The binder covered a β-sheet surface of the ribosome hibernation promoting factor from Ectothiorhodospiraceae, where a partly hydrophobic patch lay among charged side chains and adjoining loops. All structures and effects described here were computed, and none was confirmed by experiment.

The target sequence was: MHINLTGRHVDISPGLKSFVMQKLERVVRHFDQITNMHVIVSAEKQSHRAEATWHVAGADMFAEASHPDLRGAITVLIDRIDGQVRKHKDKKSDHDRTKVDNLALREKADRQADESEREVEDDA

The starting design, a helical minibinder of 74 residues, was: PLREIEKALETLRKLGPKHPLYGRESFNLKLYIYEKIGAINKEKAEKAVDKLAEAVKNGELSKEIIREIMRILQ

From the binder's second helix, Phe27 lay against target residues His38, Val39, Ile40, Glu51, Ala52, Thr53 and Phe62. Around it, Leu31 met the target's His38 and Ile40, Lys30 paired with its Glu51, Tyr34 rested on its Arg8, and Arg24 lay along its Asp60 to Phe62. From the third helix, Asp50 engaged target Arg8 and His9, and Lys57 paired with target Glu44. Each mutant was made from, and compared with, the best design so far, termed the working design.

G23K/E35D/I65T was predicted to strengthen binding. In the second helix, Gly23 had only grazed target Phe62, whereas Lys23 lay against that ring and formed a salt bridge with target Glu64, and the binder shifted. Lysine plausibly suited this site by offering a hydrocarbon stem to the ring and a positive tip to the acid. Binder positions 35 and 65 made no lasting contact before or after, although their contribution could not be excluded. All three mutations entered the working design.

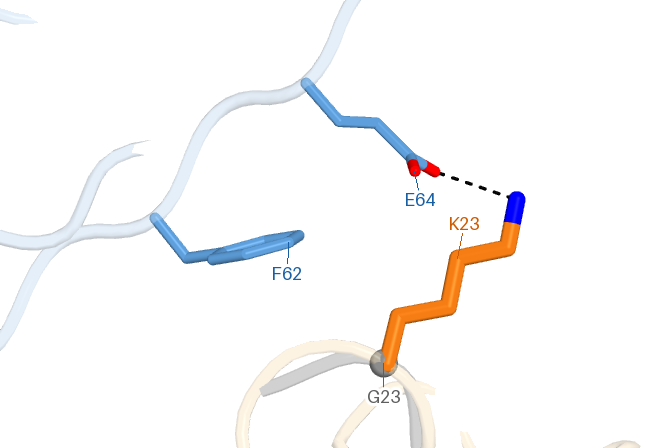
G23K beside target Phe62 and Glu64, with the old binder superimposed on the new pose; the old side chain is gray, the new one orange and target residues blue. Dashes in these pictures mark polar contacts in a single prediction; some don't hold up in repeat predictions, and the text doesn't count them.

K23G/L31Q gave a large predicted loss, and the mutant could not be placed reliably on the target. It removed the lysine that had reached target Glu64 and put a polar amide where Leu31 had covered target His38 and Ile40. Either change could have been responsible.

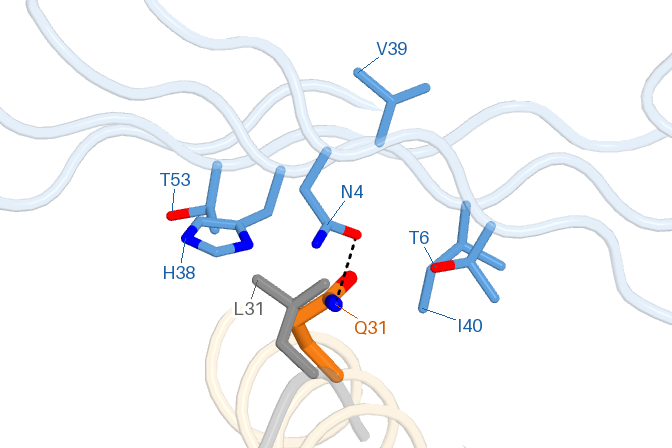
L31Q with target His38, Ile40, Thr53 and their neighbours.

L31A/V49I was expected to reduce affinity and left the binding mode uncertain. Alanine was probably too short to replace leucine against target His38 and Ile40. In the third helix, isoleucine also added bulk where Val49 had rested on target Arg8, and the two effects were not separable.

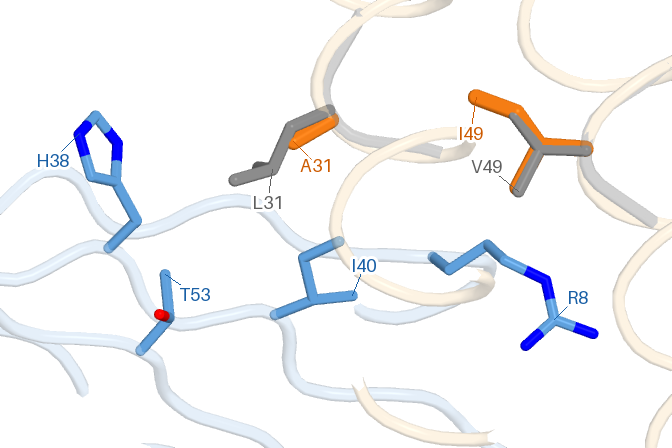
L31A/V49I, overlaid on the earlier pose, with target Arg8, His38, Ile40 and Thr53.

K23Y/E46N/K57N was predicted to weaken binding greatly. In the working design, Lys23 and Lys57 had formed salt bridges with target Glu64 and Glu44, while Glu46 of the third helix had touched target His9. No dependable pose emerged once all three were neutral, perhaps because charge pairing had helped to orient the helices.

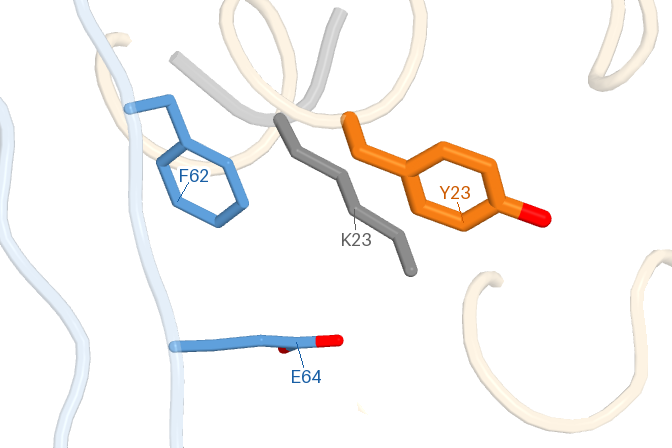
K23Y beside target Phe62 and Glu64.

A large predicted loss also followed K14D/L31K/V49Y, which had no well-defined placement. Lysine brought a charge to the leucine site over target Ile40, where shedding water would probably be costly, and tyrosine may have crowded target Arg8. Binder Lys14, in the first helix, had made no stable contact.

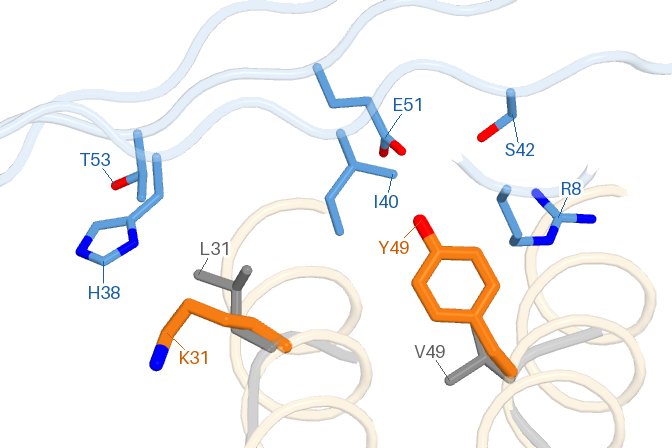
L31K and V49Y, overlaid on the earlier pose, with target residues including Arg8, His38 and Ile40.

K30R/D50E was expected to reduce affinity sharply, even though both charges were preserved. Binder Lys30 had paired with target Glu51, and Asp50 had combined a salt bridge to target Arg8 with a hydrogen bond to target His9. The longer side chains yielded no reliable complex, suggesting that reach or shape mattered at one or both sites.

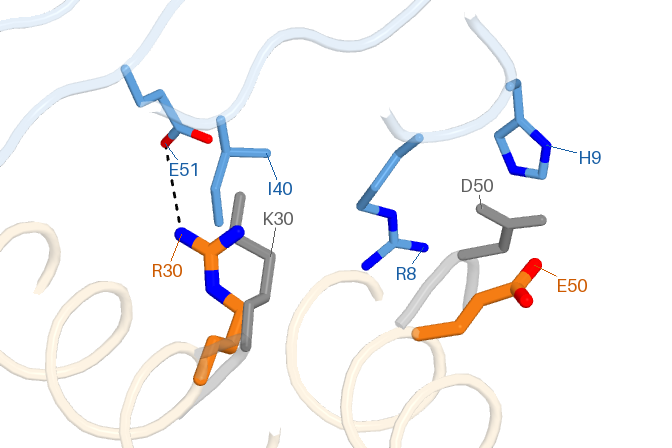
K30R/D50E with target Arg8, His9, Ile40 and Glu51.

R24M/N28R produced a predicted gain. Met24 gave up the arginine's hydrogen bond to the backbone of target Asp60 but still lay against that residue and target Phe62. One helical turn along, Asn28 had scarcely reached target Thr53, whereas Arg28 formed a salt bridge with target Asp60 in an adjusted pose. The pair may have divided the work, one supplying nonpolar contact and the other a better-placed charge, but neither was tested alone. Both were carried forward.

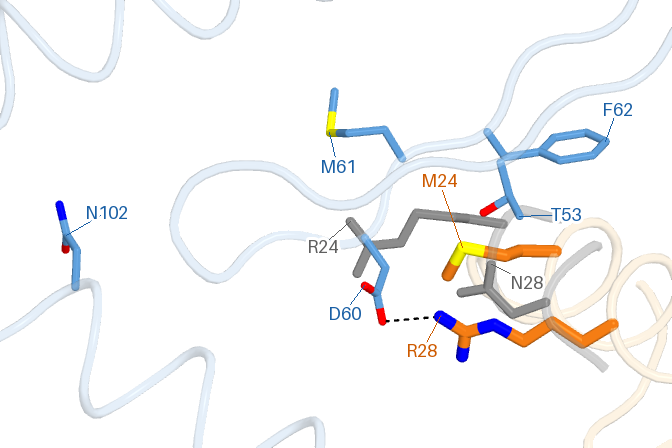
R24M/N28R with target Thr53, Asp60, Met61 and Phe62.

For K23G/K30R, the predicted loss was large. Gly23 gave up the salt bridge to target Glu64 and most of the contact with target Phe62, while Arg30 remained paired with target Glu51. The binder also moved, and its Glu46 lost both its packing against target His9 and a hydrogen bond to that residue's backbone. The contacts pointed to the missing Lys23, although a cost from Arg30 remained possible.

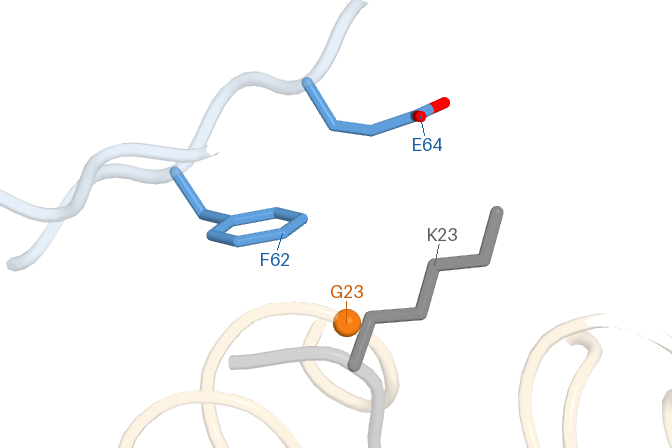
K23G beside target Phe62 and Glu64.

K23Y/F27Y/E46S was predicted to weaken binding severely, and no trustworthy pose was found. Tyr27 added a hydroxyl to the closely surrounded central ring, where it may have lacked room or a partner. The same mutant removed the side chains that had engaged target Glu64 and His9, so the cause remained unresolved.

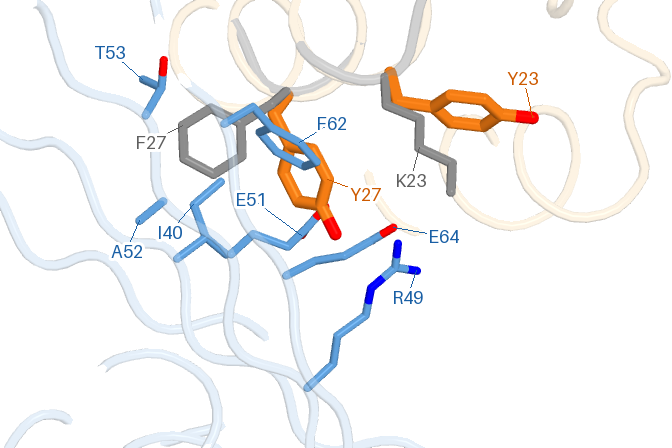
K23Y and F27Y, overlaid on the earlier pose, with target residues including Ile40, Thr53, Phe62 and Glu64.

E46R alone brought a large predicted loss. Unlike the glutamate, which had hydrogen-bonded to the backbone of target His9, Arg46 found no lasting partner. The binder shifted, and its Val49 came away from target Arg8. A long, positive side chain was probably ill suited to a segment that already carried that arginine.

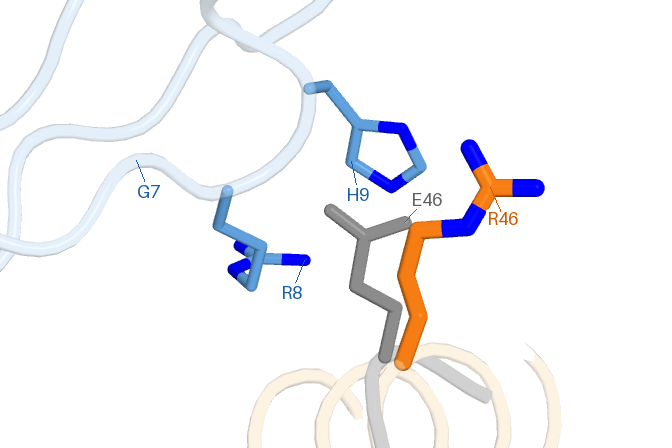
E46R with target Gly7, Arg8 and His9.

M24N/L31M was expected to reduce affinity substantially. In an altered pose, Asn24 gained a hydrogen bond to target Thr53 and stayed against target Asp60 but left the Phe62 ring, while Met31 kept target Ile40 and lost His38. The new polar bond apparently did not compensate for poorer packing across the sheet.

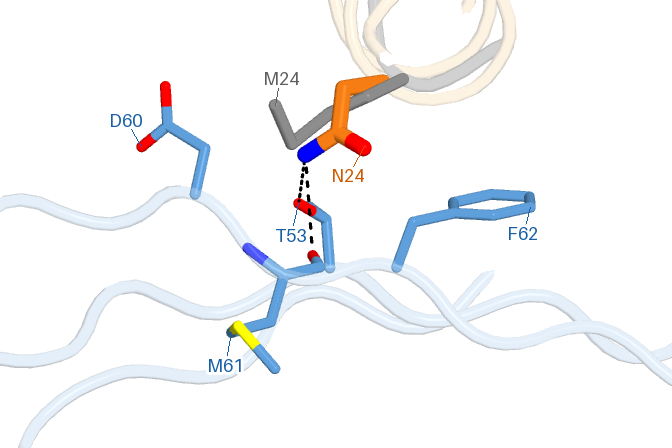
M24N with target Thr53, Asp60, Met61 and Phe62.

T11K/D50S led to a large predicted loss and an unresolved binding mode. Thr11, in the binder's first helix, had made no persistent contact. The likelier cause was therefore Ser50, which could not reproduce the aspartate's salt bridge with target Arg8.

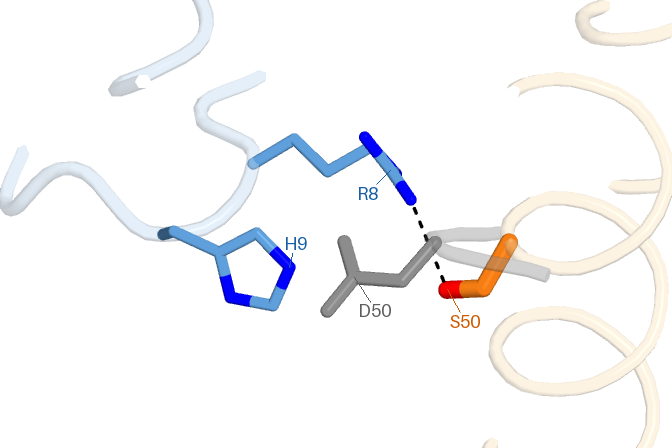
D50S beside target Arg8 and His9.

F27Q was predicted to weaken binding. Gln27 stayed in the central site and hydrogen-bonded to the backbone of target Glu51 and Thr53, as well as to the Thr53 side chain. However, it no longer touched target His38 or Val39, and binder Glu46 lost its hold on target His9. The site appeared to reward the broad nonpolar face of a ring more than added hydrogen bonds.

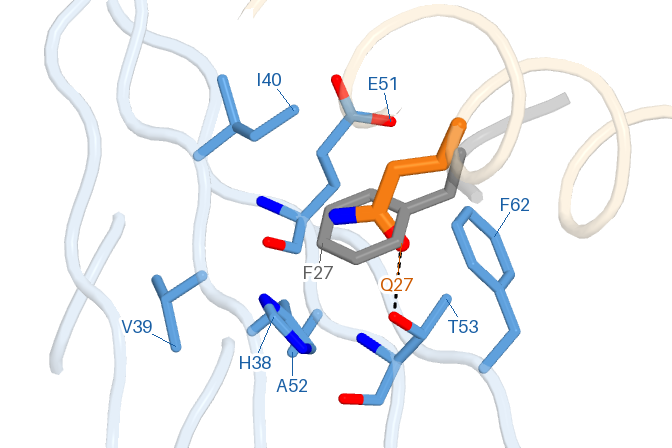
F27Q among target His38, Val39, Ile40, Glu51, Ala52, Thr53 and Phe62.

D50A was expected to reduce affinity greatly. Removing the carboxylate that had linked target Arg8 and His9 was enough to leave the binder without a reliable placement. Together with the serine and glutamate mutants, this suggested a need for both the charge and the length of aspartate, although only alanine was tested in isolation.

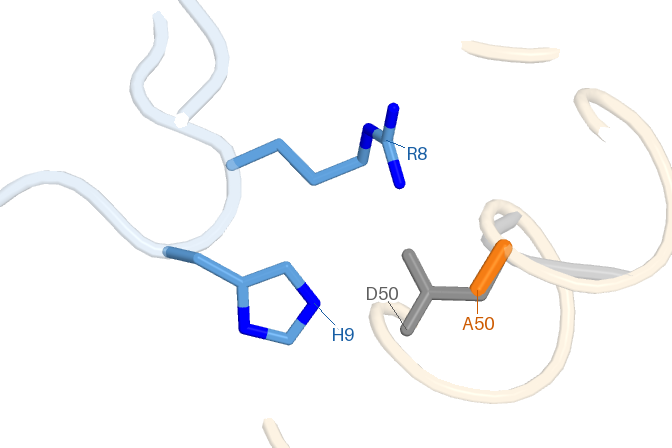
D50A, overlaid on the earlier pose, with target Arg8 and His9.

E46D gave a large predicted gain. Asp46 still lay against target His9 but no longer hydrogen-bonded to its backbone. The binder shifted, and its Lys42 gained a hydrogen bond to the backbone of target Gly7. Shortening the acid by one methylene group may have let the third helix settle more favourably, while keeping the charge that arginine had reversed. The mutation joined the working design.

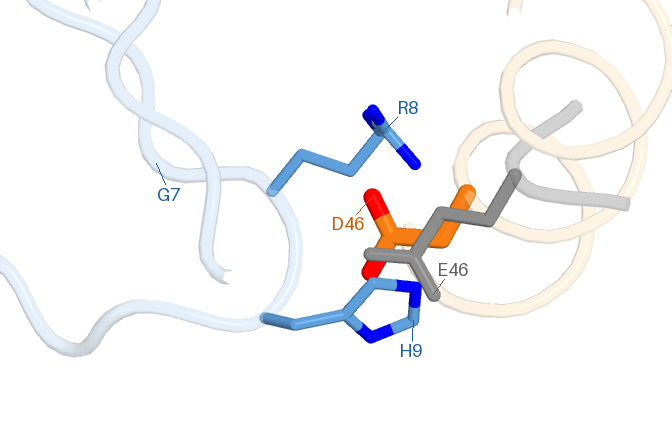
E46D with target Gly7, Arg8 and His9.

L31M on its own resulted in a predicted loss. The pose changed, yet Met31 touched target His38 and Ile40 just as leucine had, so the contacts did not explain the result. The branched, less flexible leucine may simply have fitted better.

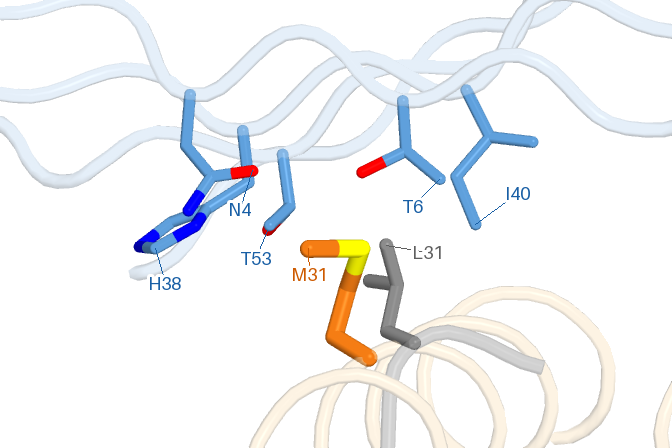
L31M with target Asn4, Thr6, His38, Ile40 and Thr53.

K23F/D46L/A53K was predicted to weaken binding markedly, and the complex was poorly defined. Phe23 could not form the salt bridge with target Glu64, and Leu46 removed the acid beside target His9. Lys53 added a possibly repulsive charge to the third helix, where alanine had only brushed target Arg8. Any of these could have contributed.

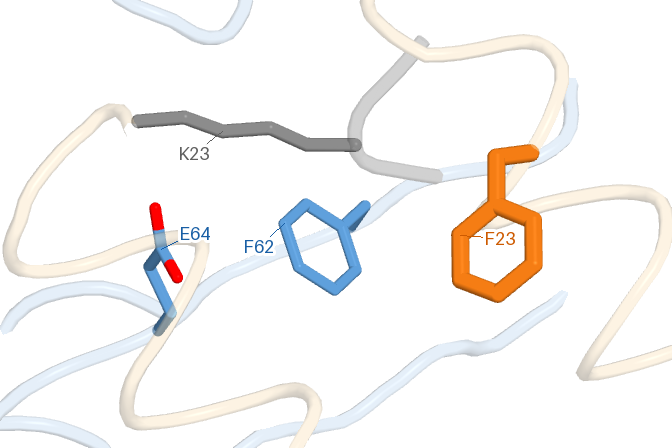
K23F, overlaid on the earlier pose, with target Phe62 and Glu64.

The best design overall was the working design obtained with E46D, which carried G23K/R24M/N28R/E35D/E46D/I65T. Its interface was modelled with confidence, and it was predicted to bind far more strongly than the starting design.

Its sequence was: PLREIEKALETLRKLGPKHPLYKMESFRLKLYIYDKIGAINKEKADKAVDKLAEAVKNGELSKETIREIMRILQ

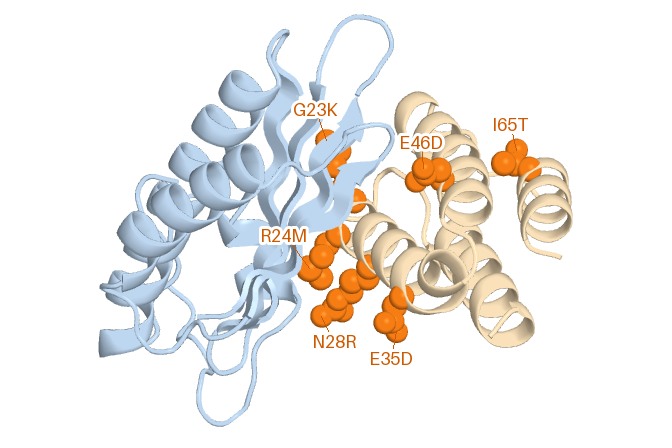
The final complex, with the target in pale blue, the binder in pale orange and side chains that differ from the start as orange spheres.

Taken together, the predictions favoured a binder that laid a nonpolar helical face on the sheet, with Phe27 at the centre, Leu31 over target His38 and Ile40, and Met24 against target Phe62. Around this core they favoured positive side chains, with Lys23, Arg28 and Lys30 meeting target Glu64, Asp60 and Glu51, respectively. The evidence for these three, and for Met24, came only from combined mutations. Beside target Arg8 and His9, they favoured short acids at binder positions 46 and 50, each supported by a single mutation. The changes to avoid were polar replacements in the core, smaller or more flexible substitutes for Leu31, removal of the Lys23 or Asp50 charge, and a positive residue at position 46. Even where charge was preserved, predicted affinity appeared sensitive to side-chain length.